Nanobody design against a Hyphomicrobiales (S)-ureidoglycine aminohydrolase cupin domain-containing protein

Target sequence: MADIATPAVHSLRLQSSLKIGDGTPTGADNLYTDPAGELSVGYWVSDVTSMPVNYTEDEVCVILEGRVRLTAADGASETYGPGDHFFIPSGFSGTWETLEPIRKLYVIREKLTV

Starting nanobody, numbered sequentially: QVQLVESGGGLVQAGGSLRLSCAASGYTSSIEAVGWFRQAPGKEREGVAAMVISTGYTLYADSVKGRFTISRDKGKNTVYLQMDSLKPEDTATYYCAARLFGEGQGGFRQWGQGTQVTVSS

Co-folded model of the target and the binder:
Amino acid sequence: MADIATPAVHSLRLQSSLKIGDGTPTGADNLYTDPAGELSVGYWVSDVTSMPVNYTEDEVCVILEGRVRLTAADGASETYGPGDHFFIPSGFSGTWETLEPIRKLYVIREKLTV
Amino acid sequence: QVQLVESGGGLVQAGGSLRLSCAASGYTSSIEAVGWFRQAPGKEREGVAAMVISTGYTLYADSVKGRFTISRDKGKNTVYLQMDSLKPEDTATYYCAARLFGEGQGGFRQWGQGTQVTVSS
């Protein structure tokens, strides 16, 4: 195997062993966070739930398992299932309703500020 | 899932020092960043300092740069705010808060109950 100093190729794959129904209402397998905490990439799981959301971050979601309905503040809604991918911009407000236990890949961007 | 408890507040004379602690419990591996915030009577809550837990990156409000230092205890789930050269305007209730991985709902979501810091002249 290539040693730590000069690996020719190591895996660039995103993989997670998180499982739906783990008993955890929220669970993340975060694979990357940049040094300043602005960008993160990982997997997230949740059971069936409904929660209000007010995004201050940008998020790309890829649904791997489960189903979610997003409803915007004006009442417009969309439902996403396995294989669907979407973008939630900063400033989005509404409701995240997990309809079936879910596993998603996320890419989240939010500048850390005080 | 994640609980935060502040301690270390109290009464101190201007020019003095105080160290606040924020002890985290529960699913602490989900914590991406910890921040310290404060609120004086009649004022809006404001950010004071923050740290990205995995990298150690830190930020400070301009009003506390050079006087306050955020740190954490390696191997323990405790974050500290060292406050030196305290001024009466630093008087406030201080809160710690956490930003969690994979949470698509906004910045800092988990908050402690707060600890009072009073700086007398």

All structures and binding effects here are computational predictions, not experimental measurements.

1. The variant E32→D + F101→L alters the starting nanobody, whose E32 (CDR1) grazes target T33, G37 and S40 and whose F101 (CDR3) rests on target N30. The modelled interface improves, and this becomes the reference. L101 adds target S40, Y106 and I108, D32 stays peripheral, and binder R99 loses its salt bridge to target E110. Leucine may fit this partly hydrophobic patch better than a rigid ring, though neither substitution is isolated.

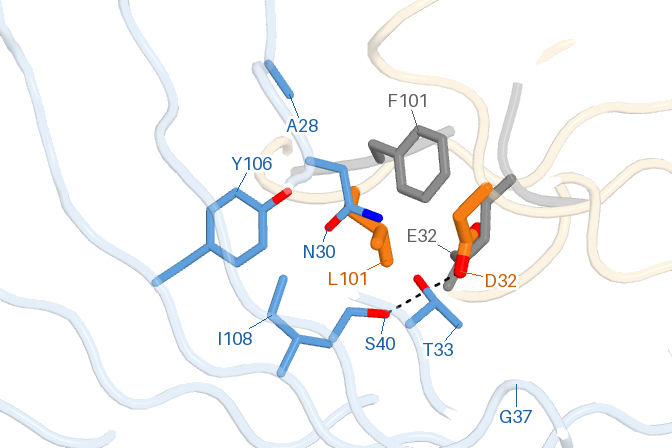
F101→L and E32→D near target N30, S40, Y106 and I108, with old side chains gray, new ones orange and target residues blue. Dashes in these pictures mark polar contacts in a single prediction; the description keeps to bonds found in a majority of the models.

2. R99→H + G102→E replaces two CDR3 residues: R99 hydrogen-bonds to the backbone of target G37 and E110, and the G102 backbone bonds to target W44 and K104. The pair is predicted to be deleterious. H99 bonds only to E110, E102 merely brushes target E57, and binder L101 loses its added contacts. Histidine probably lacks arginine's reach, and glutamate may distort the loop.

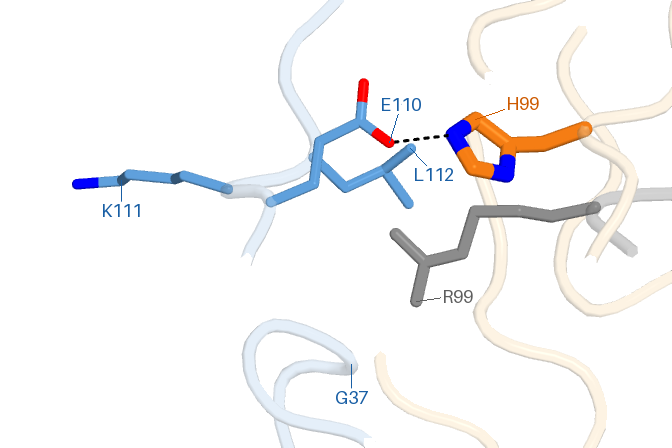
R99→H beside target G37, E110, K111 and L112.

3. In the reference, S30 skims target A28 and G104 makes a backbone bond with target N54. Introducing S30→F + G104→F is predicted to be neutral, so neither is kept. F30 meets target G27, and F104 lies among target W44, M51, V53, Y55, W96 and K104. Losing the N54 bond and binder L101's contacts with target S40, Y106 and I108 may offset this burial.

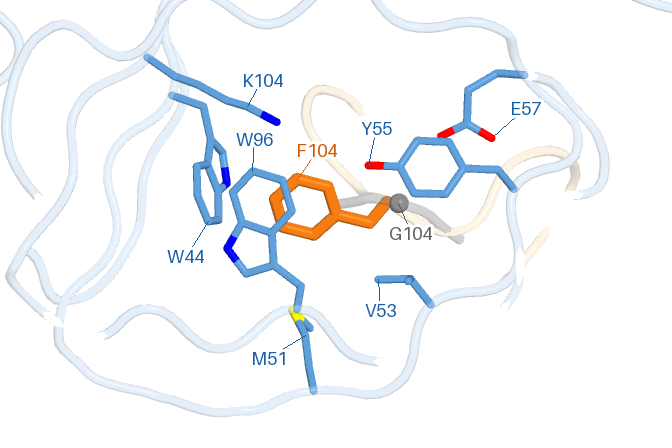
G104→F among target W44, M51, V53, Y55 and W96.

4. Y27→T + S29→N changes CDR1 residues that lightly touch the target, Y27 at T26 and S29 at A28 and N30. The modelled interface is essentially unchanged, and the reference stands. T27 has no stable partner and N29 only grazes A28, suggesting that these positions contribute little in this design.

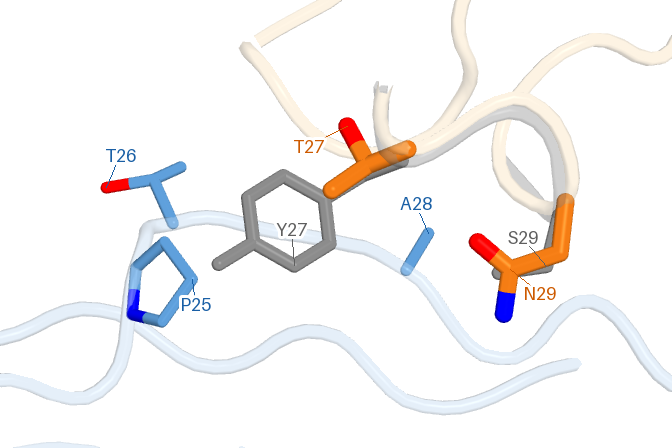
Y27→T and S29→N near target P25, T26 and A28.

5. R99→E + L101→Y replaces the arginine bonded to the backbone of target G37 and E110, and the leucine against target N30, S40, Y106 and I108. The prediction is strongly deleterious. The variant cannot be placed reliably on the target, so its contacts are unknown. Glutamate cannot donate arginine's hydrogen bonds and would plausibly repel E110, although the tyrosine may contribute too.

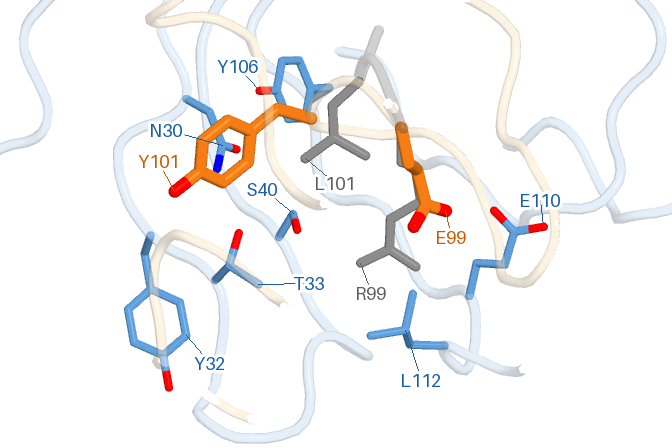
L101→Y and R99→E laid onto the reference pose, near target N30, Y106, E110 and L112.

6. D32→N + L101→F neutralizes an aspartate at the edge of target N30, T33 and S40, and restores the ring where leucine touches N30, S40, Y106 and I108. The predicted effect is neutral, and the reference stays. N32 grazes S40, while F101 retains only N30 and S40. The bond to target N54 passes from binder G104 to R109. Leucine's extra contacts therefore seem not to be decisive alone.

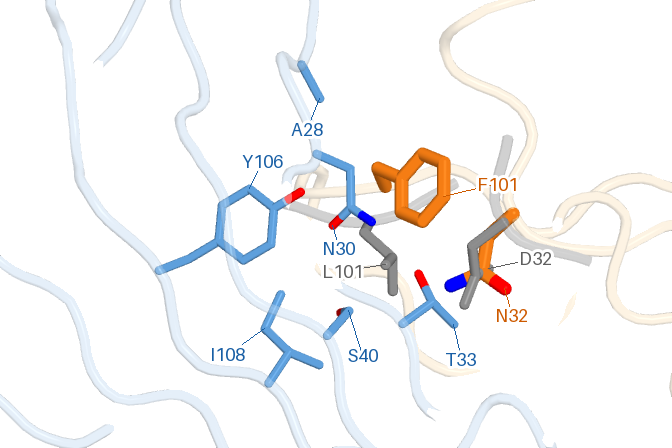
L101→F and D32→N near target N30, T33, S40 and Y106.

7. Binder S29 and S30 both skim target A28, and S29 also skims N30. With S29→K + S30→T the modelled interface improves, giving a new reference. K29 forms a salt bridge with target D29, T30 and binder Y27 hydrogen-bond to the A28 backbone, and binder D32 bonds to target T33. Firmer polar anchoring of CDR1 probably outweighs binder A50's lost contact with target L112.

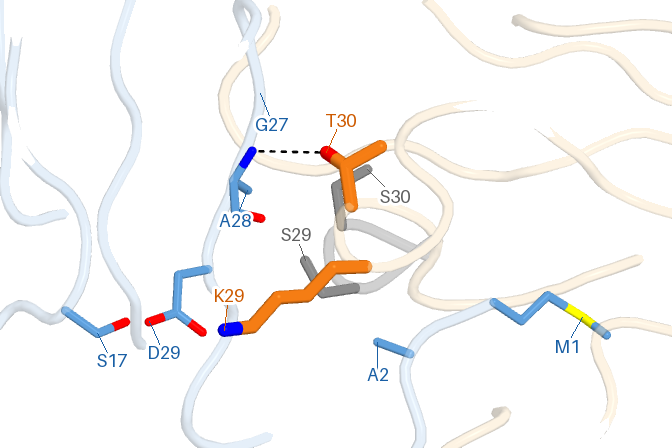
S29→K and S30→T beside target G27, A28 and D29.

8. K29→S + E103→A removes the salt bridge to target D29 and a CDR3 glutamate that touches and hydrogen-bonds to target W44. This is predicted to be beneficial, and both substitutions carry forward. S29 bonds to the target A28 backbone in place of binder Y27 and T30, A103 nestles against target W44 and W96, and the binder G104 backbone bonds to target Y55. A small nonpolar residue likely suits these tryptophans better than a charge, and the salt bridge appears dispensable.

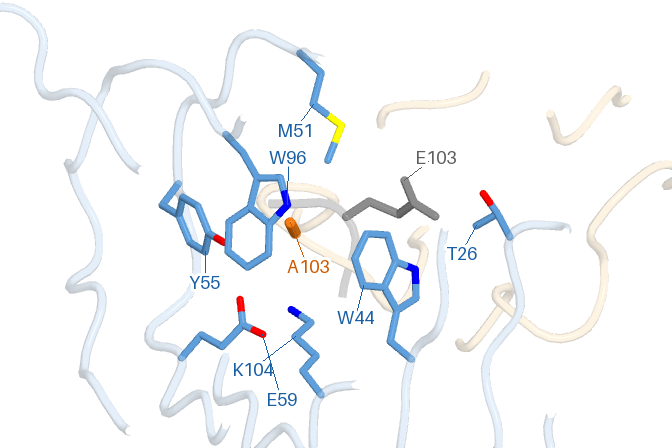
E103→A among target W44, E59, W96 and K104.

9. Y27→W + T30→V + Y57→L + L101→V spans all three CDRs. On the target, Y27 touches P25 and T26, T30 touches G27, Y57 (CDR2) covers P35 and A36, and L101 meets A28, N30 and Y106. The modelled interface deteriorates. W27 and L57 keep their partners and V30 adds T26, but V101 trades A28 and N30 for I108. Binder V52 and A103 also lose target G37 and W44, respectively. Valine may be too short at 101, but the cause is not isolated.

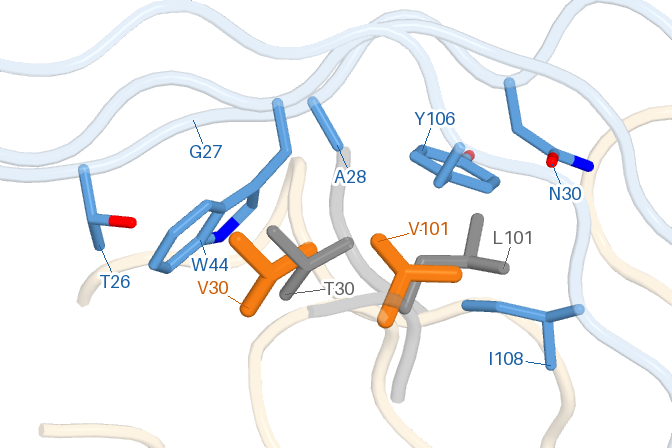
L101→V and T30→V near target T26, G27, A28, N30 and Y106.

10. Y27→D + G104→L replaces the ring on target P25 and T26 and the glycine whose backbone bonds to target Y55 and E57. The variant is predicted to be deleterious. L104 reaches target W44, M51, V53 and W96 but loses the E57 bond. D27 has no lasting contact, and binder S29 and T30 also let go. Filling the hydrophobic pocket apparently does not repay these losses.

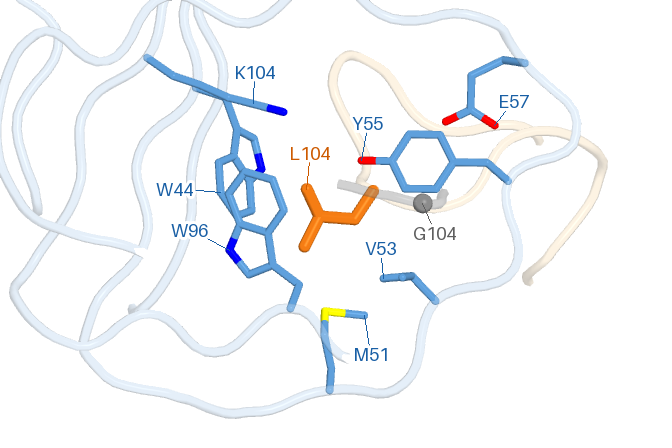
G104→L among target W44, M51, V53 and W96.

11. S29→A + L101→F removes the hydroxyl at the target A28 backbone and enlarges the residue against target A28, N30 and Y106. The modelled interface deteriorates. A29 makes no stable contact, F101 touches only target N30 and S40, and binder T30 leaves target G27. Since F101 is tolerated in variant 6, a loosened CDR1 may be the larger cost.

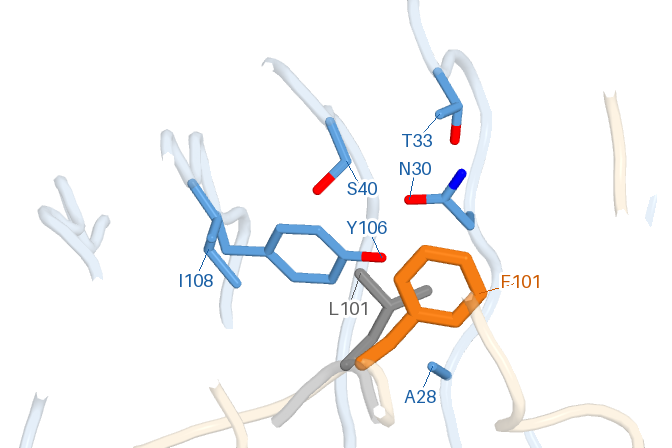
L101→F near target A28, N30, S40 and Y106.

12. S29→E + A103→E puts acids where serine bonds to target A28 and alanine touches target W44 and W96. The predicted effect is strongly deleterious. E29 finds no steady partner. E103 keeps W44 and forms a salt bridge with target K104, but loses W96 and approaches target E59. Repulsion there, and perhaps between binder E29 and target D29, is a plausible cause, consistent with variant 8.

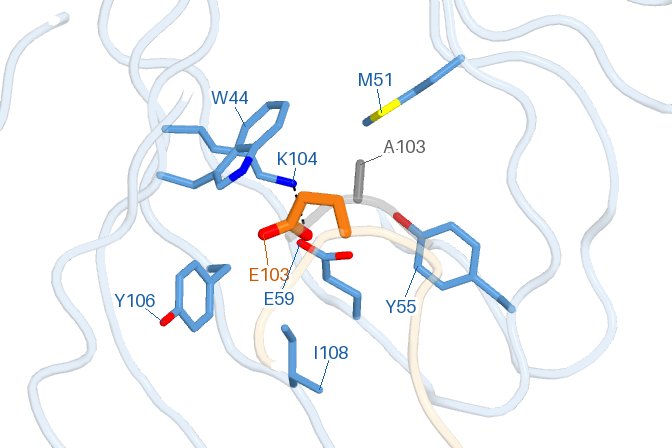
A103→E near target W44, E59 and K104.

13. Binder S29 bonds to target A28, and L101 sits against target A28, N30 and Y106. Under S29→N + L101→M, the modelled interface deteriorates. N29 makes a backbone bond with N30 instead, and M101 exchanges A28 for target S40 and I108. Binder T30, V52 and Q105 lose their hold on target G27, G37 and E57, respectively, suggesting a shift felt across all three loops.

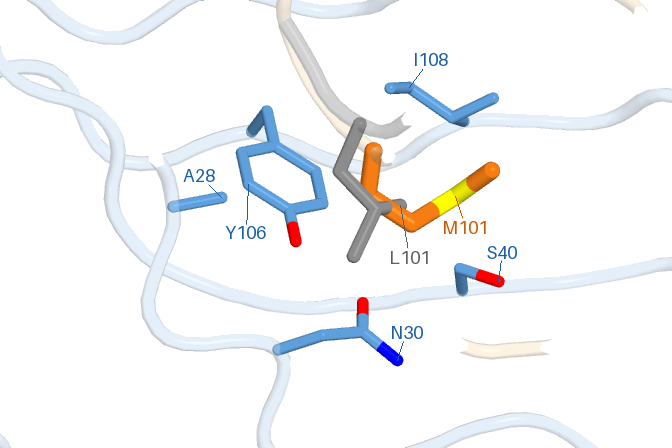
L101→M among target N30, S40, Y106 and I108.

14. Y27→H + V52→H places histidines where tyrosine touches target P25 and T26 and a CDR2 valine touches target G37. The pair is predicted to be strongly deleterious. Both keep those partners and H52 adds target T33, while binder A103 loses target W44. The contacts do not explain so large a decline, though a bulkier polar ring may fit poorly against G37.

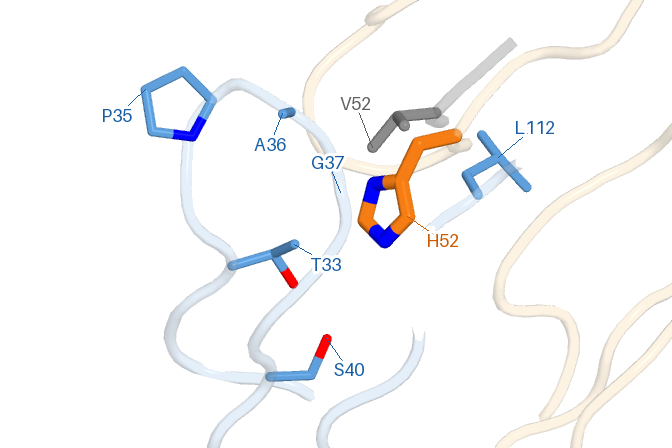
V52→H beside target T33, P35, A36 and G37.

15. In Y27→W + D32→L + Y57→P + L101→Y, the outgoing residues touch target P25 and T26 (Y27), S40 faintly (D32), P35 and A36 (Y57), and A28, N30 and Y106 (L101). The modelled interface deteriorates sharply. W27 and L32 keep the same contacts and Y101 adds a hydrogen bond to N30, but P57 loses A36. Binder V52 and R99 both release target G37, and binder S29 loses its bond. Proline may disturb CDR2, although tyrosine at 101 also features in variant 5.

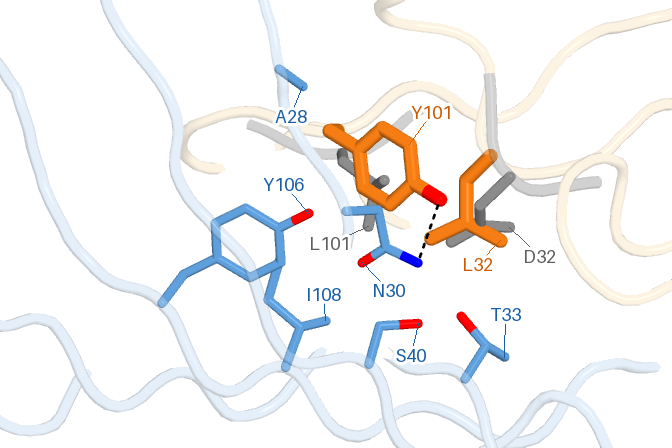
L101→Y and D32→L near target A28, N30, S40 and Y106.

16. T55→S + A103→T + G104→T + Q105→L changes a CDR2 threonine that touches and bonds to target P35, the alanine on target W44 and W96, and two residues with backbone bonds to target E57 (G104 also to Y55). The prediction is strongly deleterious. S55 preserves its contacts, but T103 loses W96, T104 lies against Y55 and W96 without either bond, and L105 only grazes E57. Branched side chains probably disrupt this CDR3 backbone pairing.

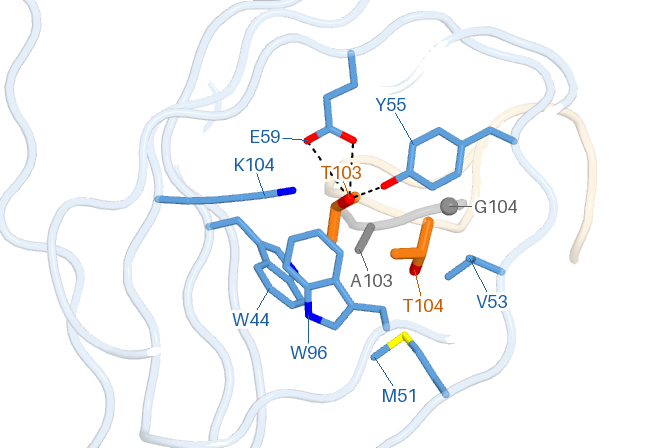
A103→T and G104→T among target W44, Y55 and W96.

17. V34→M + S54→A + L59→F + F108→W alters V34, which has no stable target contact, S54, which grazes target T33, L59 (CDR2), on target L112, T113 and V114, and F108 (CDR3), on L112. The set is predicted to be beneficial and becomes the reference. F59 spans target A36, L112 and V114, W108 adds a hydrogen bond to the T113 backbone, and binder R99 regains its salt bridge with target E110. As M34 and A54 add no contacts, the larger rings around the target's hydrophobic tail are the likelier, though unproven, cause.

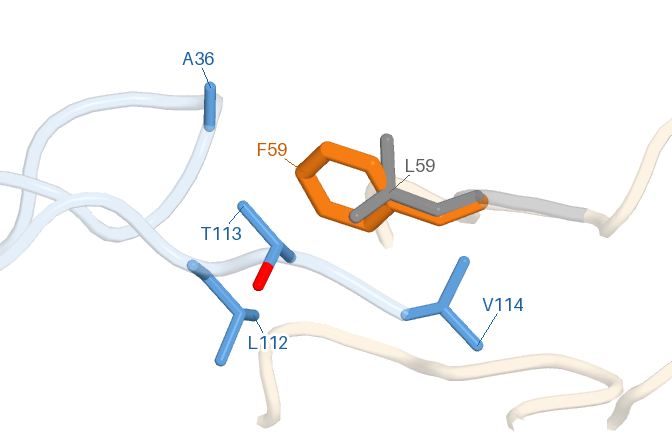
L59→F against target A36, L112, T113 and V114.

18. G102→L + G107→L replaces two CDR3 glycines: G102 lightly touches target W44, E57, E59, K104 and I108, and the G107 backbone bonds to target T56 and E110. The modelled interface deteriorates markedly. L102 meets W44 and L107 meets E110, but the bonds at 107 disappear, as do those from binder Q105 and G106 to E57 and the R99 salt bridge. The loop probably needs glycine's small size and flexibility to lie this close.

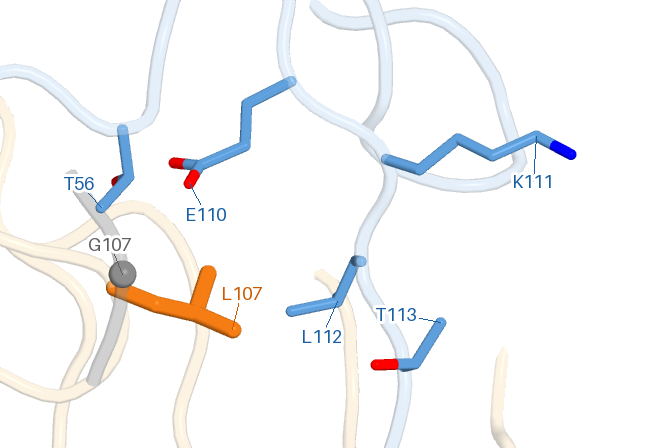
G107→L beside target T56, E110 and L112.

Variant 17 is the best design overall, with a confidently modelled interface predicted to be far better than the starting one. It carries S30→T + E32→D + V34→M + S54→A + L59→F + F101→L + E103→A + F108→W.

Final sequence: QVQLVESGGGLVQAGGSLRLSCAASGYTSTIDAMGWFRQAPGKEREGVAAMVIATGYTFYADSVKGRFTISRDKGKNTVYLQMDSLKPEDTATYYCAARLLGAGQGGWRQWGQGTQVTVSS

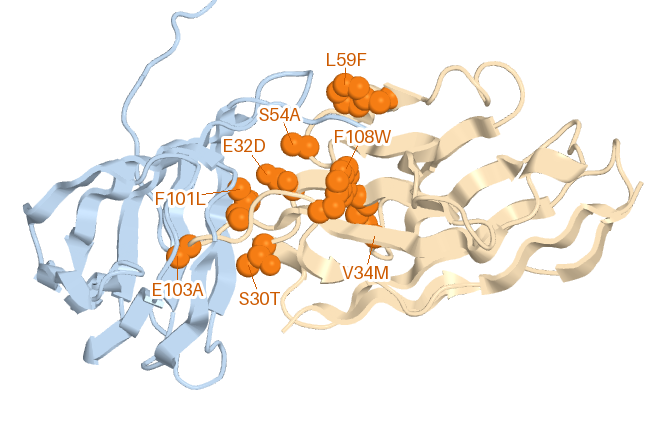
The final complex, with the target pale blue, the binder pale orange and side chains that differ from the start as orange spheres.

The predictions favor a glycine-rich CDR3 whose backbone, at 104–107, hydrogen-bonds to target Y55, T56, E57 and E110. Ahead of it, they favor R99 for target G37 and E110, leucine at 101 against target A28, N30 and Y106, and alanine at 103 against target W44 and W96. Aromatics at binder 59 and 108 suit target L112–V114. Binder V52, T55 and Y57 cover target P35–G37, while Y27 and small hydroxyl residues at 29 and 30 hold target P25–A28.

The predictions disfavor variants that replace R99, add side chains at binder 102 or 107, put glutamate at 29 or 103, or carry histidine at 52, proline at 57 or tyrosine at 101. Filling the pocket from 104 brings no predicted gain. Every substitution is tested alongside others, so these preferences for single positions remain inferences.